Substitution series on a minibinder against a Flavobacterium IPExxxVDY family protein

Target, IPExxxVDY family protein: MATQKIYIHEFEAQDYEVIALHTSLEDSRLAFHLNRQLDVLLARTQEDLHIQIKEGSTGLSRFEFYDESRFITWHLVQNKSEVITETQGPGVLFAALKNDVATSVYLLPEYKKVDYILKIDNLENDVDLDEVIRKISEIEWVSMAYRIDKKQLKSKHNLIF

Starting binder: SIKEIIEKELQYIRDNFGEEAANVVAAAAEEAAAADPEDKSVIKEKKKEIHDKFKDQFSKDELRELLDLAKVIVFYLRKLRSQ

All structures and binding outcomes here were predicted by computer, and none was measured.

1. The first candidate carried E9T/L63Y. Binder E9, in helix 1, had no stable target contact, and L63, in helix 4, only grazed target E68. Per the model, the pair probably lowered affinity sharply, so the starting binder remained the baseline. No reliable binding pose emerged. A bulky tyrosine may have crowded the interface, but its effect was not separated from that of E9T.

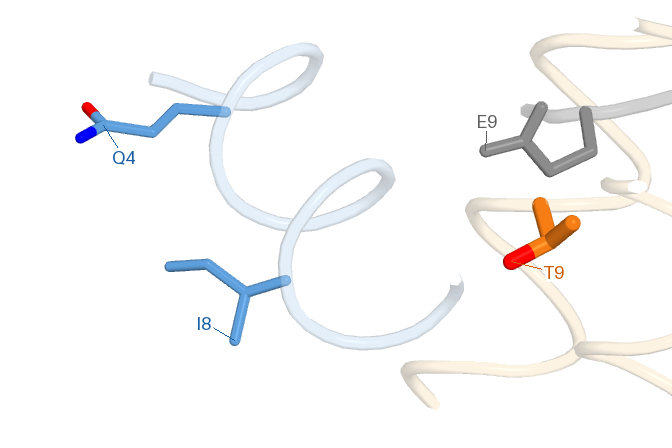
Binder E9T with target Q4 and I8, showing the old side chain in gray, the new in orange and target residues in blue. Each close-up shows one of several predicted models, with close polar atoms joined by dashes; the text goes by what most predictions agree on, which may be fewer bonds.

2. E9P/K60G changed position 9 together with binder K60, which lay against target E68 from helix 4 and formed a salt bridge with it. Compared with the baseline, predicted binding was about equivalent, and neither substitution was kept. Neither P9 nor G60 held a lasting target contact, which suggested that this salt bridge was dispensable.

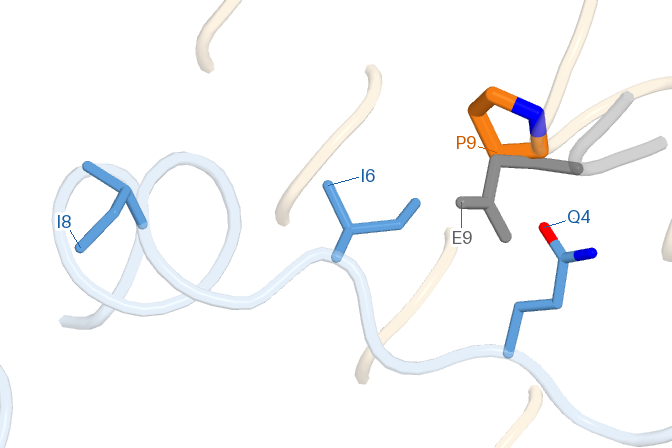
Binder E9P with target Q4, I6 and I8.

3. K40T/Y76L replaced binder K40 in helix 3, which rested on target E124 and N125, and Y76 in helix 4, which rested on target F11. Put simply, the binder was predicted to stick more tightly, and this candidate became the baseline. T40 sat against target E124 and hydrogen-bonded to its backbone, while L76 made no consistent contact. Either the new bond or the smaller side chain at 76 could have helped.

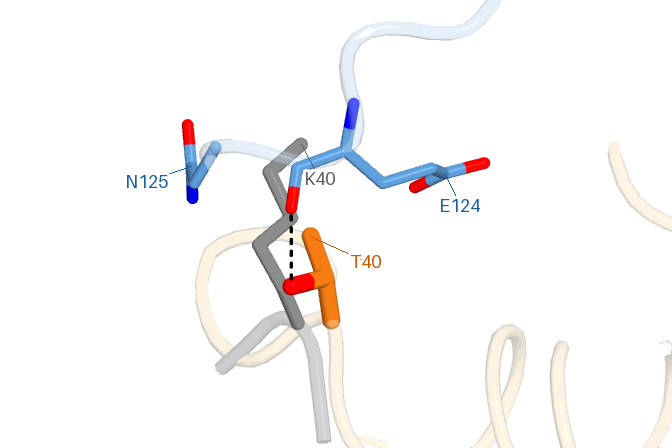
Binder K40T with target E124 and N125.

4. K47Y/R64D altered two basic binder residues. K47, in helix 3, touched target F71 and formed a salt bridge with E124. R64, in helix 4, paired with target E64, lay against Y66 and hydrogen-bonded to T73. If these substitutions were made, binding would be expected to suffer severely, so the baseline stood. The model found no dependable pose. Both salt bridges were probably lost, and aspartate may also have repelled target E64.

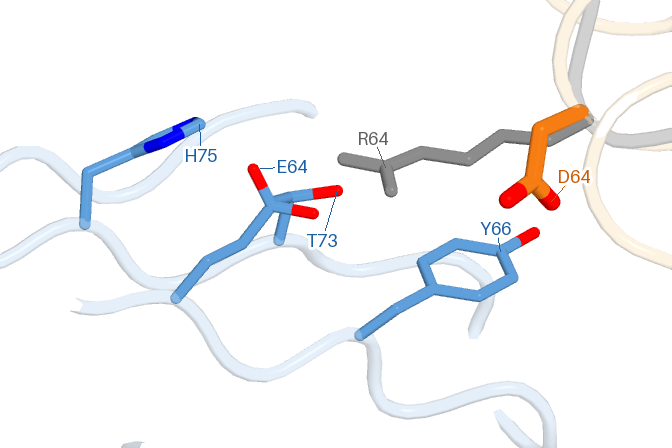
Binder R64D, overlaid on the earlier design's pose, with target E64, Y66, T73 and H75.

5. K60Y/R64Y put tyrosines in place of binder K60, salt-bridged to target E68, and R64, which engaged target E64, Y66 and T73. Per the model, affinity probably fell steeply, and the pair was dropped. The binder could not be placed with any certainty. Since candidate 2 had tolerated losing K60, the likelier cause was R64Y, whose neutral ring could not replace arginine's charge.

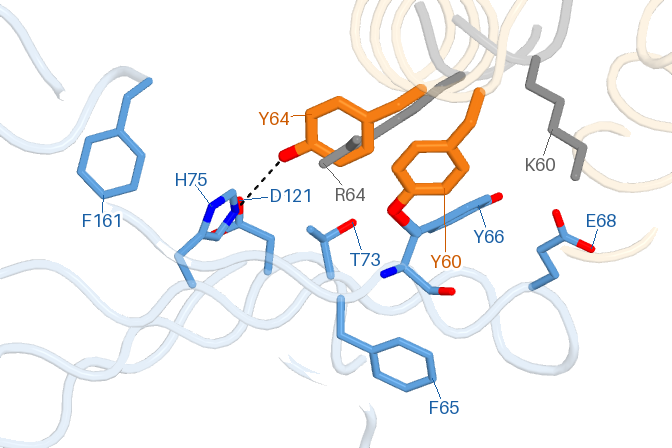
Binder K60Y/R64Y with target F65, Y66, E68, T73, H75, D121 and F161.

6. I2L/R64W combined a change at binder I2, a helix 1 residue without a regular target partner, with replacement of the arginine facing target E64, Y66 and T73. Relative to the baseline, it produced far looser predicted binding and was discarded. No well-defined complex resulted. Tryptophan offered a broad surface but no positive charge, so packing alone seemed insufficient there.

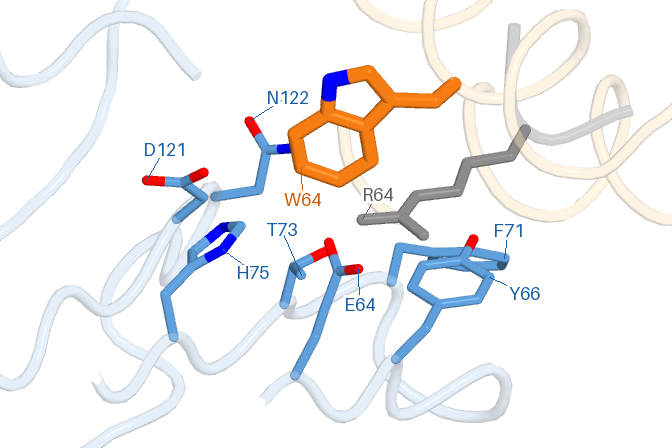
Binder R64W with target E64, Y66, F71, T73, H75, D121 and N122.

7. E9P/T40K replaced binder E9, which now brushed target A2, and T40, which touched target E124 and bonded to its backbone. In short, the binder was modelled to hold on more tightly, and this became the baseline. P9 had no persistent contact, while K40 met target E124 and N125 and formed a salt bridge with E124. The pose also shifted: binder D68 hydrogen-bonded to target Q4 and touched I8, and binder L69 reached target Q4. These additions may explain the gain. With lysine restored, the threonine of candidate 3 appeared unnecessary.

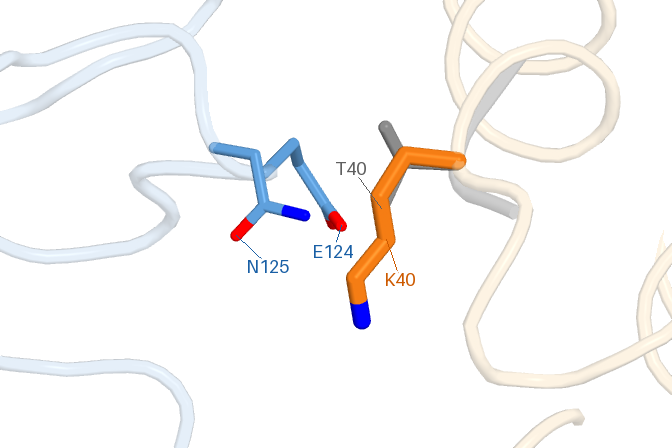
Binder T40K with target E124 and N125.

8. I43W/F75Y enlarged binder I43 in helix 3, which skimmed target E124, and added a hydroxyl to F75 in helix 4, which lay across target F11, E12 and A13. Were the pair introduced, binding would be expected to weaken, so it was not kept. W43 hydrogen-bonded to target E124, and Y75 retained F11 and A13 but lost E12. Binder K8 and V72 gained contacts with target Y7 and F11, respectively, yet K40 lost its hold on target E124 and N125. Tryptophan may have displaced that lysine from the acidic loop.

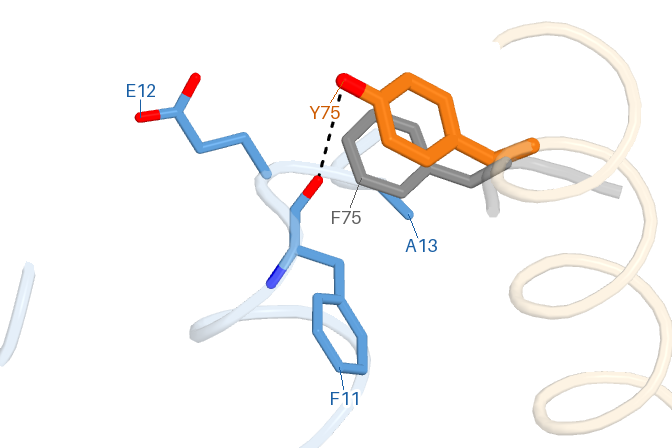
Binder F75Y with target F11, E12 and A13.

9. K44N/F75I changed the same phenylalanine along with binder K44 in helix 3, which lay against target E124 and D126, bonding to the backbone of the first and pairing with the charge of the second. Per the model, affinity probably dropped greatly, and the baseline was retained. N44 hardly reached target E124 and N125, and I75 kept only A13. Binder Y12 gained target Y7, but K40 lost its salt bridge and binder K71 its hydrogen bond to target N122. Both new side chains were plausibly too short for their predecessors' roles.

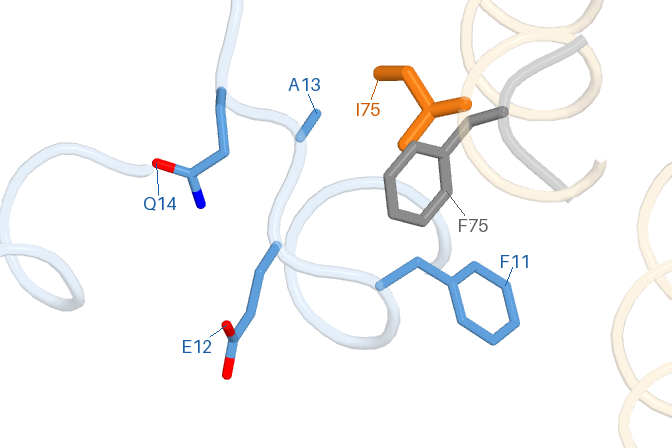
Binder F75I with target F11, E12, A13 and Q14.

10. K48Y/E65Q replaced binder K48 in helix 3, in marginal contact with target F71, and E65 in helix 4, which leaned on target Q4. Against the baseline, computed binding was looser, and the candidate was set aside. Y48 settled on target F71 and hydrogen-bonded to the S69 backbone, while Q65 scarcely met Q4. Binder V72 gained target F11, but binder K40 and K60 lost their salt bridges and D68 its bond to target Q4. The local gains apparently did not repay those polar losses.

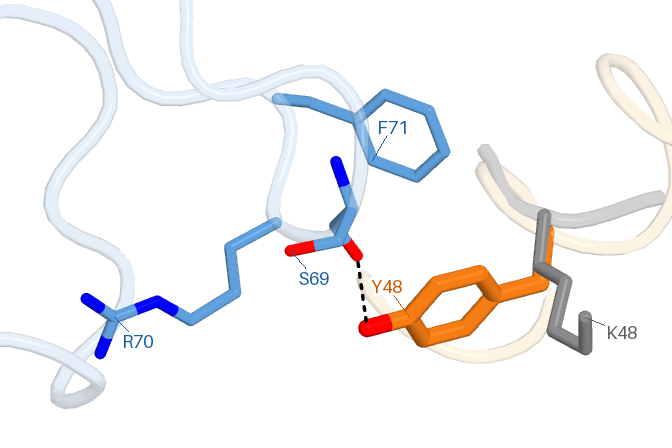
Binder K48Y with target S69, R70 and F71.

11. H51M/R64V made two binder positions nonpolar. H51, in helix 3, had touched target F71 and hydrogen-bonded to E68, while R64 had paired with target E64 and rested on Y66. Put simply, the binder was predicted to stick far less tightly, and the baseline stayed. No trustworthy pose was obtained. Neither replacement could offer a polar partner to those glutamates, a likely cost that could not be divided between them.

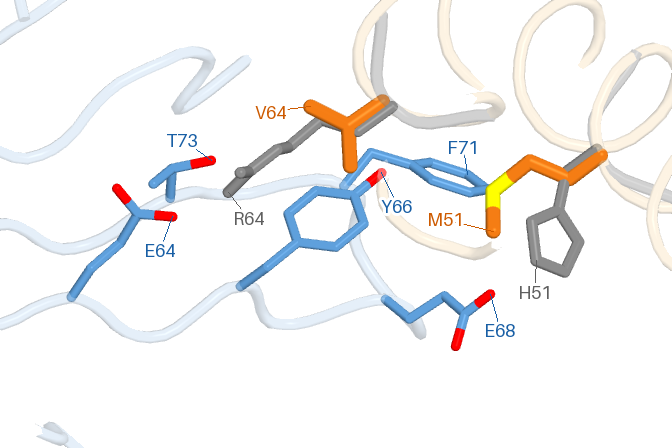
Binder H51M/R64V, overlaid on the earlier design's pose, with target E64, Y66, E68, F71 and T73.

12. R64M/L69E changed two residues of binder helix 4: R64, against target E64 and Y66, and L69, against target Q4. If both were substituted, binding was predicted to be badly compromised, so neither was carried forward. The binder's placement was unresolved. Methionine kept much of arginine's length without its charge, again pointing to the salt bridge, although an added acid at 69 may also have hurt.

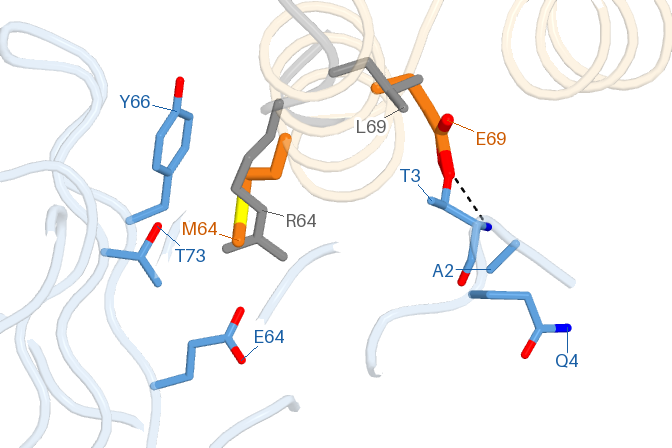
Binder R64M/L69E with target A2, T3, Q4, E64, Y66 and T73.

13. P9I/K60V replaced binder P9, which lacked a stable contact, and K60, which touched target E68 and paired with its charge. Per the model, the substitutions probably boosted affinity, and the candidate became the baseline. I9 packed against target Y7, and V60 against target Y66 and E68. Binder Y12 gained target Q4 and binder L69 gained target I8, although binder D68 lost its bond to Q4 and approached the like-charged target E12. Nonpolar packing on the target tyrosines may have outweighed these costs, and removing proline may have steadied helix 1. Neither substitution was tested alone.

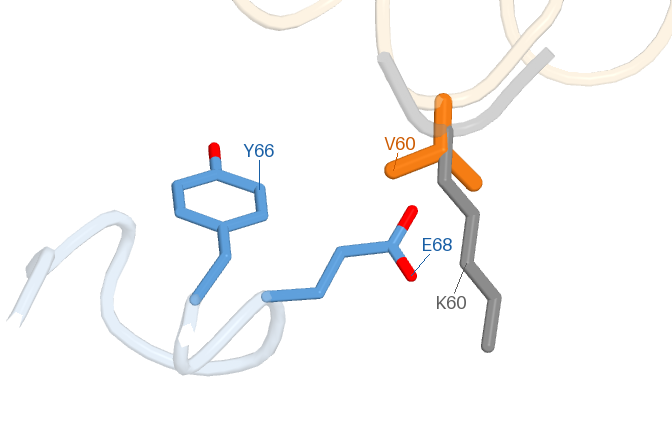
Binder K60V with target Y66 and E68.

14. K40R/K47M altered two binder lysines salt-bridged to target E124, of which K40 also touched target N125 and K47 target F71. Compared with the baseline, the pair gave much looser predicted binding and was rejected. R40 and M47 preserved the packing, but neither formed a salt bridge. Binder K48 gained target F71, while binder K44 lost its backbone bond to target E124, D68 its contact with target I8, and K71 its salt bridge to target D15. Weaker charge pairing around E124 seemed to loosen the wider interface.

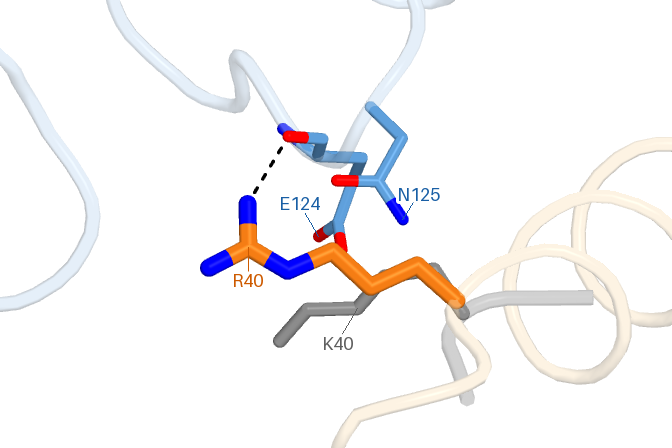
Binder K40R with target E124 and N125.

15. V60L/R64M lengthened binder V60, which sat on target Y66 and E68, and replaced R64, which engaged target E64, Y66 and T73. In plain terms, the binder was expected to stick far less tightly, and the baseline was unchanged. No credible pose was found. As with every other replacement of R64, losing its charge and hydrogen bonding was a plausible cause, though a second substitution was always present.

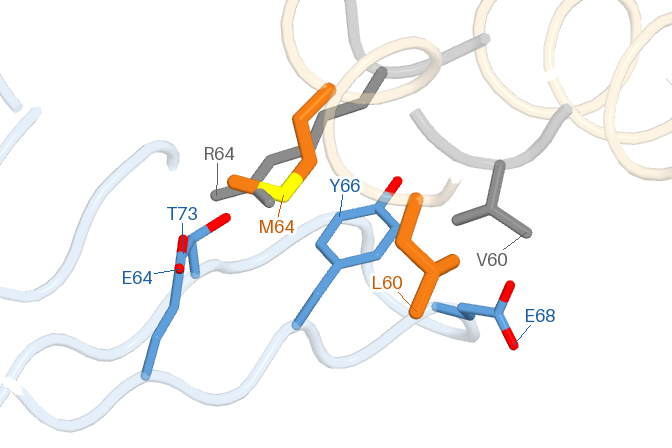
Binder V60L/R64M with target E64, Y66, E68 and T73.

Candidate 13 was the best overall. It differed from the start by E9I/K60V/Y76L and was predicted to bind far better, with a confidently modelled interface.

Final binder: SIKEIIEKILQYIRDNFGEEAANVVAAAAEEAAAADPEDKSVIKEKKKEIHDKFKDQFSVDELRELLDLAKVIVFLLRKLRSQ

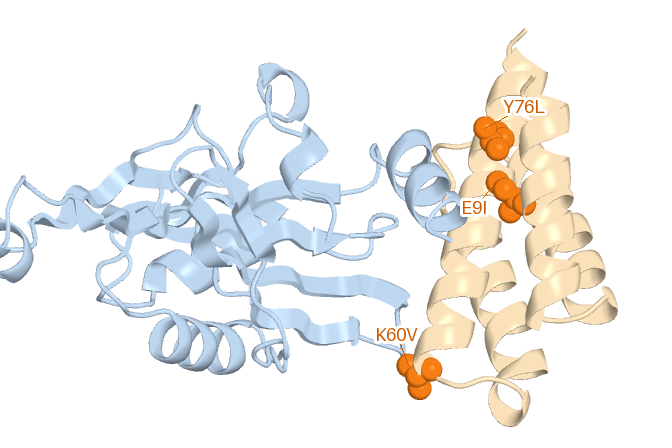
The whole final complex, with the target pale blue, the binder pale orange and side chains that differ from the start as orange spheres.

For this target, the predictions favored positive side chains facing its acidic residues. Binder R64 met target E64, Y66 and T73. Lysines at binder positions 40, 44, 47 and 71 surrounded the target loop bearing N122, E124 and D126, and binder H51 supplied a hydrogen bond to target E68.

They also favored nonpolar packing beside those charges. Binder I5, I9, L69, V72, F75 and L76 covered the target's helical Y7, I8 and F11, while binder L67 met target F71. At binder position 60, a compact valine against target Y66 served without a salt bridge.

Although substitutions were only tested in pairs, the predictions argued against replacing binder R64, removing the charge of K44 or K47, and exchanging F75 for tyrosine or isoleucine. Candidates with large aromatics at binder positions 43, 48 or 63 also fared worse, even when the new side chain added a hydrogen bond.